# Mutations in a minibinder against a bacterial carboxymuconolactone decarboxylase-like domain-containing protein

The target was a bacterial carboxymuconolactone decarboxylase-like domain-containing protein.

Target sequence: MTAPAEAYKHMFALEQWEKGNALSERIRHLVKLRVSQINGCAFCVDMHSHDMKAEGETDERLYSLVSWQETPFFTDQERAALRLAEEGTRLSTGHVSDEAWQEASKHFTEEELGALVVAIANINTWNRYGTILRTVPGSLRKAAK

Starting minibinder: PSPVEIFEEALEMVMDGEVSKEEAISFLEDIKRNTKLTKNESELADLIIDFLKMPFDKSDLQLMIFIVELMRN

Folding the sequences together gives this model.
């Protein structure tokens, strides 16, 4: 049993809004993949990784995203978004710090910050669906393993 | 295969360019007419048909496939 199709319709509509807003597609993709890694949504990690690679993301950045703090491959703007996303995801063990918010405010307009918060919240919601419902990557699109 | 698995295969064939979106819509409408679907399966078929009738890109299609995966379980 799964959620009613009507619920997914509304979530899909929110995803369409995200694609049309001020926040760059690059930032949105990084946030969605990183949050999916933190939450352990295997389907989401697989899906976002493949989407990003198809759009030209490099292997270096994809493989390093899990340890982005320790690599030189991400801009200050990207790092600010990733920090905010991580703190906004790990709410059971921490808080969104004033420092993370202040740093994000240096690199994003008010409109972009609002969109970033929506993106962080929305991917966390999708990650809940993927993990609670125990969805595995590629289970229906590929031959059985 | 279950109706949900058939719906996913249709979306994947559209993704791969093996069928047109119009062919996929016709196929799903045929399934609805010729197969006894649960309420949720029928609503999923309607959601997919409505999606295929609007403009979409590859990431939209991938998300629709994810939704179908979620509904399989």
């Amino acid at each position: 049993m799964t959620a009613p199709a009507e619920a997914y319709k509304h979530m899909f509509a929110l995803e369409q809004w995200e694609k049309g807003n001020a926040l760059s597609e690059r930032i949105r993709h990084l946030v969605k993949l990183r949050v999916s890694q933190i939450n352990g949504c295997a389907f989401c990690v697989d899906m976002h990784s493949h989407d990003m690679k198809a759009e030209g993301e490099t292997d270096e950045r994809l493989y390093s995203l899990v340890s982005w703090q320790e690599t030189p491959f991400f801009t200050d703007q990207e790092r600010a978004a990733l920090r905010l996303a991580e703190e906004g995801t790990r709410l059971s063990t921490g808080h969104v710090s004033d420092e993370a918010w202040q740093e994000a405010s240096k690199h994003f307009t008010e409109e972009e910050l609002g969109a970033l918060v929506v993106a962080i919240a929305n991917i966390n919601t999708w990650n809940r669906y993927g993990t609670i419902l125990r969805t595995v990557p590629g289970s229906l699109r590929k031959a059985a393993k | 295969p279950s109706p949900v698995e058939i719906f996913e295969e249709a979306l994947e064939m559209v993704m791969d360019g093996e069928v047109s979106k119009e062919e996929a819509i016709s196929f799903l409408e045929d399934i609805k007419r010729n197969t006894k679907l649960t309420k949720n399966e029928s609503e999923l078929a309607d959601l997919i048909i409505d999606f295929l009738k609007m403009p979409f890109d590859k990431s939209d299609l991938q998300l629709m496939i994810f939704i179908v995966e979620l509904m399989r379980n």

All structures and effects on binding described here were computed, not measured.

## L47→F and N73→Q

The first variant, with L47→F in helix 3 and N73→Q at the C-terminus, was predicted to bind more tightly than the starting design and became the incumbent. Leucine had rested against target K9, whereas the larger phenylalanine also reached Y8 and F12. Glutamine gave up the asparagine's hydrogen bond to the backbone of target L133. The added aromatic packing was the likelier source of the gain, although neither mutation was tried alone.

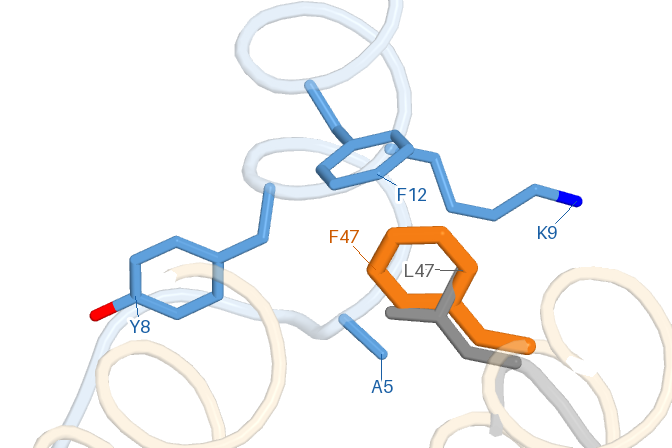
L47→F beside target A5, Y8, K9 and F12, with the old side chain gray, the new one orange and target residues blue. Here and below, any dashes link polar atoms that lie close in one sampled model; the text follows the consensus of the predictions, so the two can differ.

## L63→V and M71→H

Combining L63→V and M71→H in helix 4 was predicted to impair binding, so the incumbent stayed. The shorter valine kept target F12 and W126 but no longer reached E15. Histidine remained against target Y8 while exchanging A5 for T2. Reduced packing at one position or added polarity at the other could have been responsible.

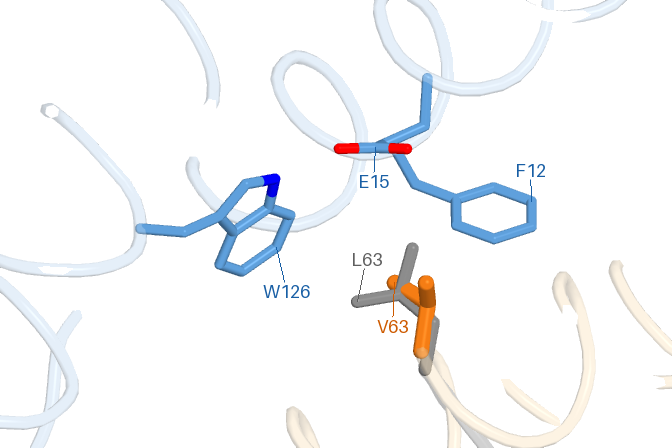
L63→V with target F12, E15 and W126.

## F47→K and Q62→H

With F47→K in helix 3 and Q62→H in helix 4, the design was predicted to bind more weakly and was set aside. Lysine formed a salt bridge with target E6 but abandoned the packing against Y8, K9 and F12. Histidine engaged target M47, D51 and L140, which glutamine had only grazed, and hydrogen-bonded to D51. These new contacts apparently could not replace the phenylalanine ring.

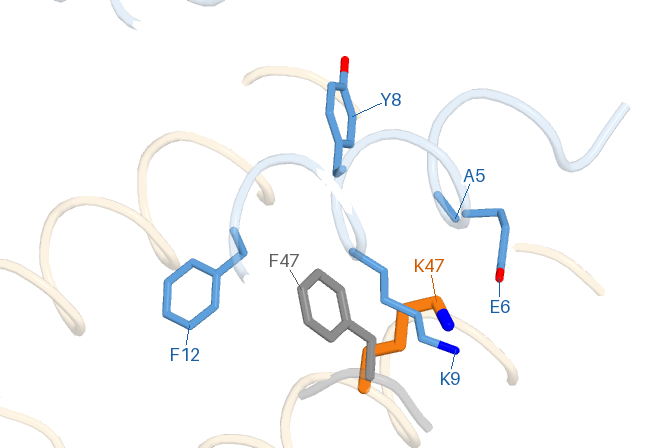
F47→K with target A5, E6, Y8, K9 and F12.

## D60→K

The charge reversal D60→K in helix 4 was predicted to be damaging and was not kept. Aspartate had made a hydrogen bond to target Q16 and a salt bridge with K19. The variant could not be placed reliably on the target, but trading attraction to K19 for repulsion was a plausible cause.

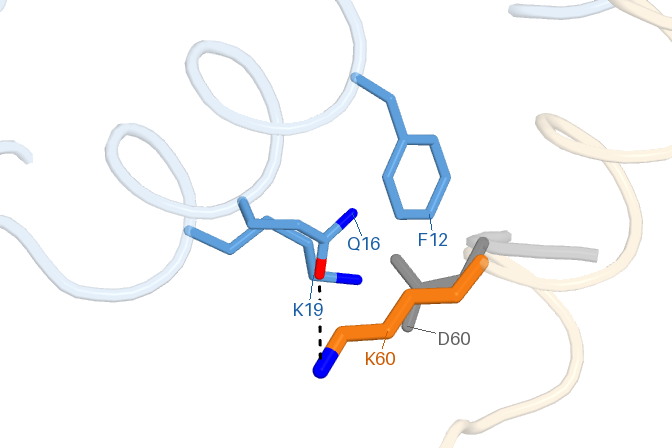
D60→K with target F12, Q16 and K19.

## F66→Y and I67→K

The adjacent helix 4 mutations F66→Y and I67→K were predicted to impair binding severely, and both were dropped. Binder F66 had lain against target F43, C44, M47, W126 and T135, and binder I67 against target Y8, F12 and W126. The new complex was too uncertain for its contacts to be read. Burying a hydroxyl and a charge on this largely nonpolar surface would probably be costly.

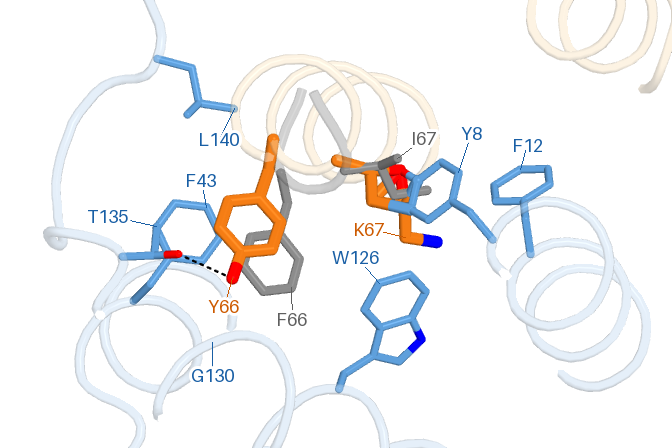
F66→Y and I67→K among target residues including Y8, F12, F43 and W126.

## E69→V

On its own, E69→V in helix 4 was predicted to improve binding, giving a new incumbent. Glutamate had only skimmed target T135 and S139, while valine settled against target F43. Elsewhere, binder Q62 gained a hydrogen bond to target D51. A small hydrophobic group seemed to suit the neighboring aromatic ring better than a carboxylate did.

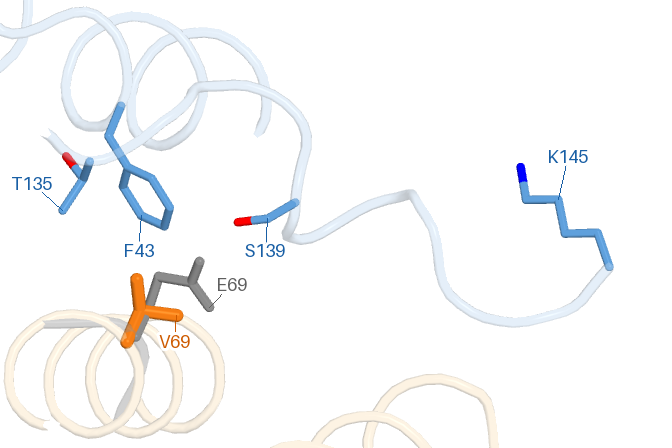
E69→V with target F43, T135, S139 and K145.

## F66→Y and Q73→L

Pairing F66→Y in helix 4 with the terminal Q73→L gave a variant predicted to bind more weakly, and the incumbent stood. Tyrosine kept target F43 and W126 and hydrogen-bonded to the W126 backbone, but lost C44, M47, G130 and T135. Leucine touched target L133, as glutamine did in the incumbent. The loss therefore more likely arose at binder position 66, where accommodating a hydroxyl may have disturbed a close fit.

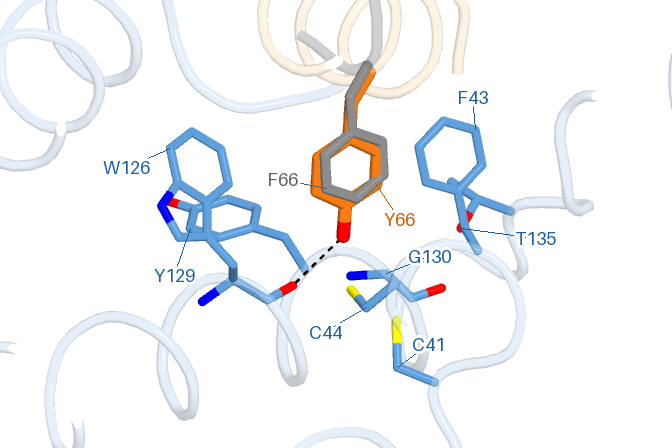
F66→Y among target residues including F43, C44, W126, G130 and T135.

## I31→V and M71→K

Together, I31→V in helix 2 and M71→K in helix 4 were predicted to be highly damaging and were discarded. Binder I31 had made no lasting contact with the target, whereas M71 had covered target A5 and Y8. No dependable arrangement emerged for the variant. A charge on that nonpolar patch was a likely problem, although the smaller valine might also have loosened the binder's own fold.

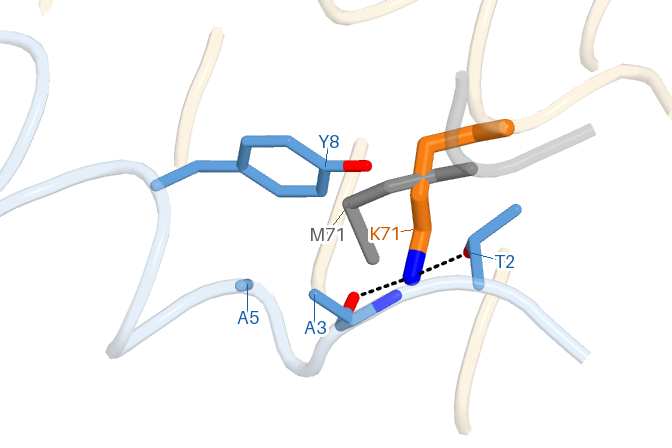
M71→K with target T2, A3, A5 and Y8.

## D57→Y and Q62→F

The variant carrying D57→Y in the loop before helix 4 and Q62→F within that helix was predicted to bind much more weakly and was not retained. Tyrosine forfeited the salt bridge with target K19 and found no stable partner. Phenylalanine touched target D51, L140 and A144, without glutamine's hydrogen bond to D51 or its contact with M47. Binder F66 also lost target T135. The rings appeared to be poor substitutes for polar groups facing charged target residues.

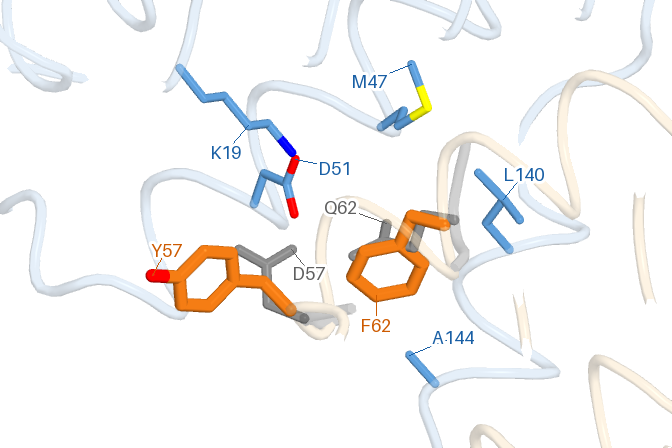
Q62→F and D57→Y with target K19, M47, D51, L140 and A144.

## S59→L

Near the start of helix 4, S59→L was predicted to impair binding, so serine stayed. Its hydroxyl had hydrogen-bonded to target K19, whereas leucine simply leaned on target D51. A hydrocarbon against a carboxylate probably offered little in return for the lost bond.

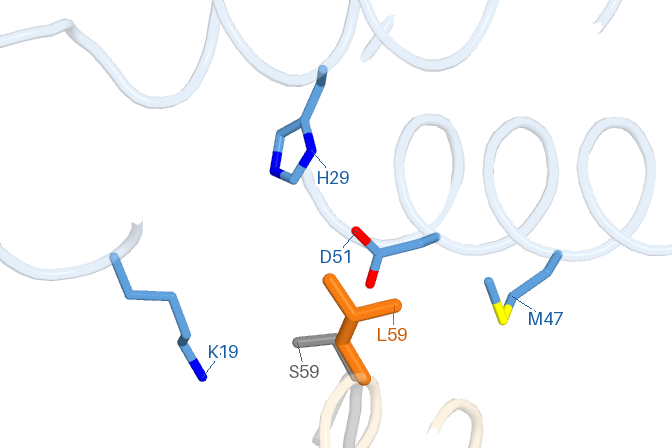
S59→L with target K19, H29, M47 and D51.

## Q62→K and I67→D

Introducing Q62→K and I67→D into helix 4 was predicted to be severely damaging, and neither was carried forward. Glutamine had contacted target M47 and L140 and hydrogen-bonded to D51, while isoleucine had nestled among target Y8, F12 and W126. The variant's placement was unreliable. As with I67→K, a charge in that aromatic cluster was the natural suspect, though each time another mutation accompanied it.

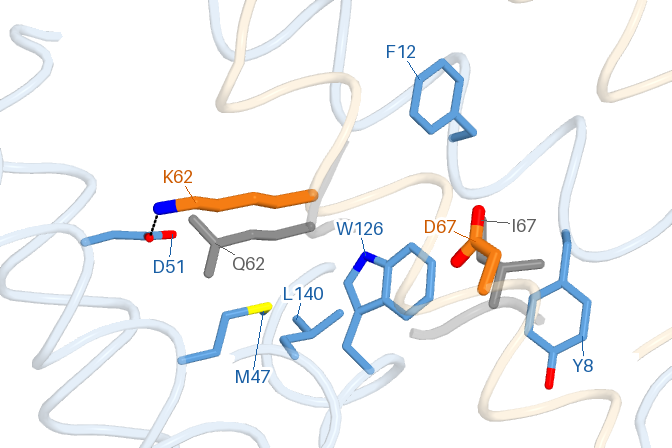
I67→D and Q62→K with target Y8, F12, M47, D51, W126 and L140.

## E43→F and Q62→R

The combination of E43→F in helix 3 and Q62→R in helix 4 was predicted to be advantageous and became the incumbent. Where glutamate had scarcely reached target A5, phenylalanine spread across A5, E6 and K9. Arginine replaced the hydrogen bond to target D51 with a salt bridge, kept M47 and exchanged L140 for H50. Binder F47 lost target Y8, but the broader packing, the charge pairing or both seemed to outweigh that.

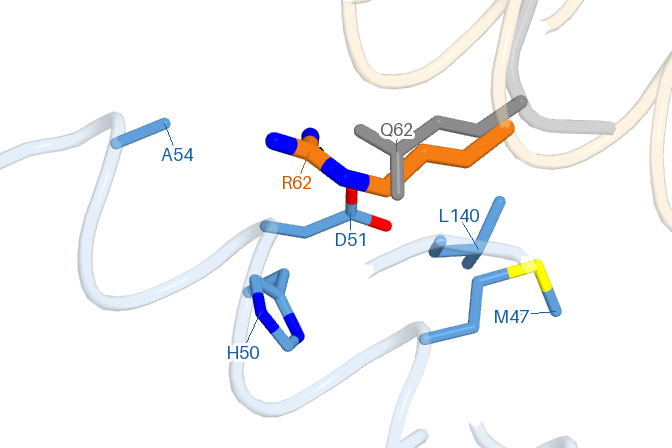
Q62→R with target M47, H50, D51, A54 and L140.

## E18→R and R62→P

A variant with E18→R in a loop and R62→P in helix 4 was predicted to bind far more weakly and was dropped. Binder position 18 had no persistent target contact before or after. Proline touched target M47 and D51 but lost H50 and the salt bridge, and it may have distorted the helix because it lacks a backbone amide hydrogen.

Other contacts shifted too. Binder F43 lost target E6 and K9, and binder F47 traded target F12 for Y8. A new salt bridge from binder D50 to target K9 and packing of binder M54 against target F12 evidently did not compensate.

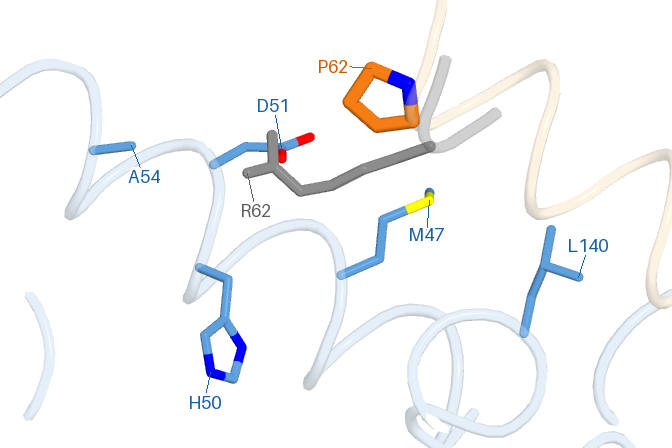
R62→P with target M47, H50, D51, A54 and L140.

## N40→D and R72→Q

N40→D in helix 3 and R72→Q at the end of helix 4 were predicted to improve binding, and both entered the incumbent. Aspartate preserved the hydrogen bond to the backbone of target A5 and added contact with P4. Unlike the unengaged arginine, glutamine hydrogen-bonded to target R141, which binder V69 now touched as well. Removing a positive charge may have let R141 approach, although the contribution of each mutation was unresolved.

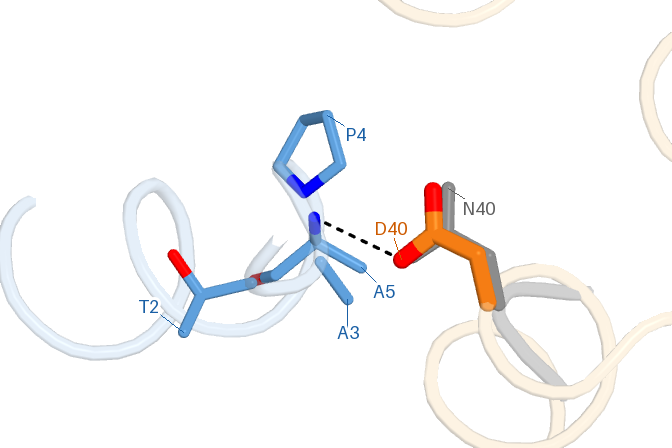
N40→D with target T2, A3, P4 and A5.

## F43→S and S59→R

The binder mutations F43→S in helix 3 and S59→R in helix 4 were predicted to impair binding greatly, leaving the incumbent in place. Serine only brushed target A5 and K9, where the ring had covered these and E6. Arginine formed salt bridges with target E25 and E55 and a hydrogen bond to H29, but lost the bond to K19 and brought its charge close to K19 and R28.

Binder D40 also lost its hydrogen bond to target A5, binder V69 its contact with target R141, and binder E8 its salt bridge with target K145. Lost contacts and repulsion plausibly outweighed the new pairings.

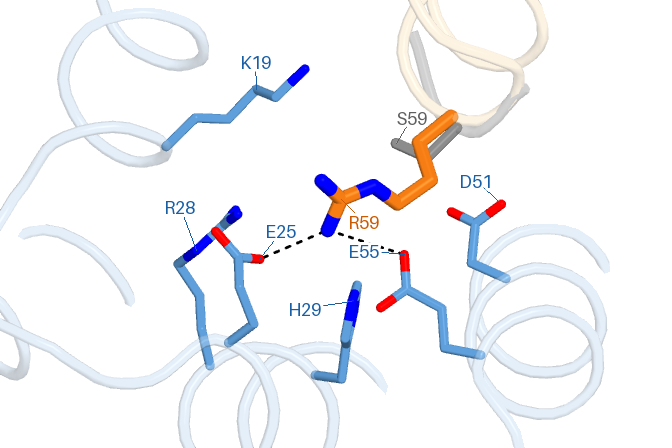
S59→R with target K19, E25, R28, H29, D51 and E55.

## S26→E

In helix 2, S26→E was predicted to be tolerated, with binding essentially unchanged, and the incumbent was kept. Neither side chain engaged the target consistently. The salt bridge between binder E8 and target K145 disappeared, suggesting that it mattered little by itself.

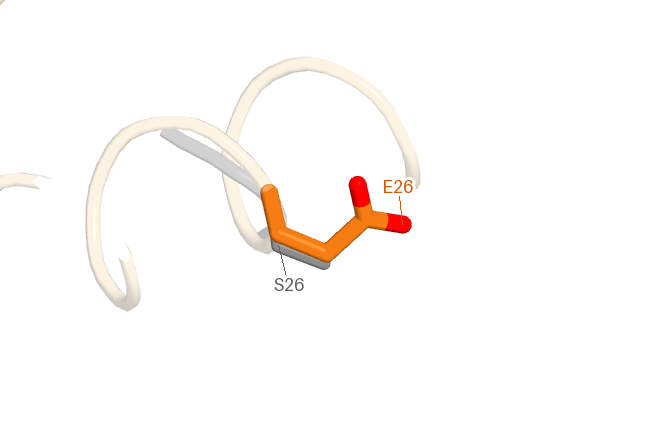
S26→E, with no target residue near enough to be drawn.

## E12→R and F51→Y

With E12→R in helix 1 and F51→Y in helix 3, the design was predicted to bind much more weakly and was set aside. Glutamate had hardly touched target K142, whereas arginine contacted S139 and A143 and hydrogen-bonded to the S139 backbone. Binder I65 gained target L140, but binder E8 lost its salt bridges with target R141 and K145, and binder V69 lost R141 too. Arginine may have displaced the target's basic tail. Tyrosine kept phenylalanine's contact with target F12, so the contacts did not reveal any cost of its hydroxyl.

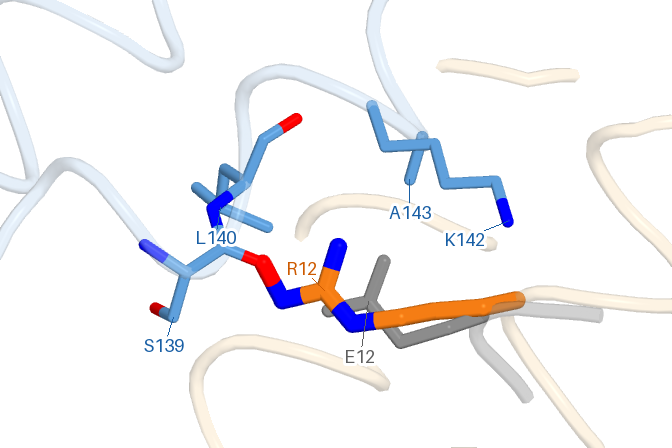
E12→R with target S139, L140, K142 and A143.

## F43→V and R62→Q

F43→V in binder helix 3, together with the reversion R62→Q in helix 4, was predicted to be damaging, and neither was kept. Valine retained target A5 but fell short of E6 and K9. Glutamine held target M47 without the H50 contact or D51 salt bridge, and binder F66 lost target T135. This fitted the earlier gain at these positions, again without separating them.

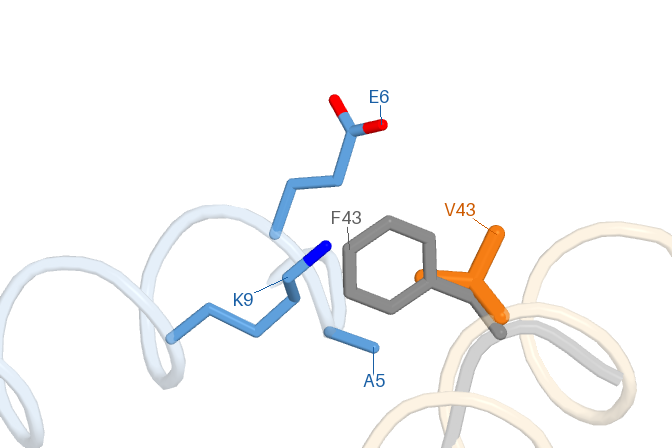
Binder F43→V with target A5, E6 and K9.

## The final design: N40→D, E43→F, L47→F, Q62→R, E69→V, R72→Q and N73→Q

The best design was the incumbent established by N40→D and R72→Q. It was predicted to bind far more tightly than the starting design, with a confidently modelled interface.

Final sequence: PSPVEIFEEALEMVMDGEVSKEEAISFLEDIKRNTKLTKDESFLADFIIDFLKMPFDKSDLRLMIFIVVLMQQ

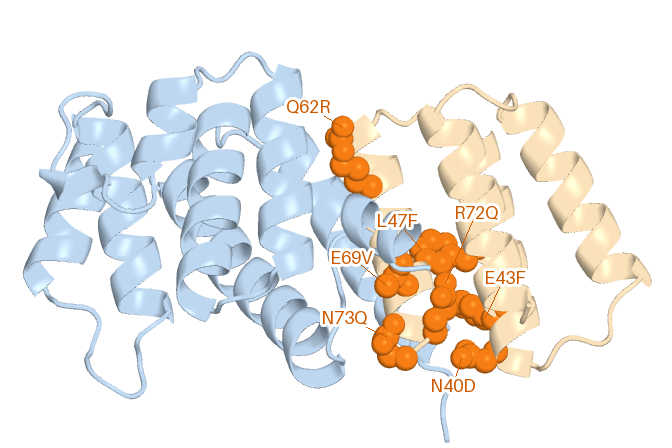
The whole final complex, with the target pale blue, the binder pale orange and side chains that differ from the start as orange spheres.

The predictions favored a hydrophobic face on binder helix 4. There L63, M64, I67, L70 and M71 covered the surface around target Y8, F12 and W126, while binder F66 and V69 met target F43. Phenylalanines at binder positions 43, 47 and 51 extended the packing along the target helix from A5 to F12. Among the gains, only E69→V was isolated.

Around this core, the predictions favored matched polar groups: binder D57, S59 and D60 for target K19, arginine at 62 for target D51, aspartate at 40 for the target A5 backbone, and binder E8 and Q72 for target R141. They disfavored lysine at binder position 60 and leucine at 59. On the less certain evidence of paired mutations, they also argued against charges at 47, 67 and 71, smaller side chains at 43 and 63, tyrosine at 51, 57 and 66, proline or phenylalanine at 62, and arginine at 12 or 59, near the target's own positive charges.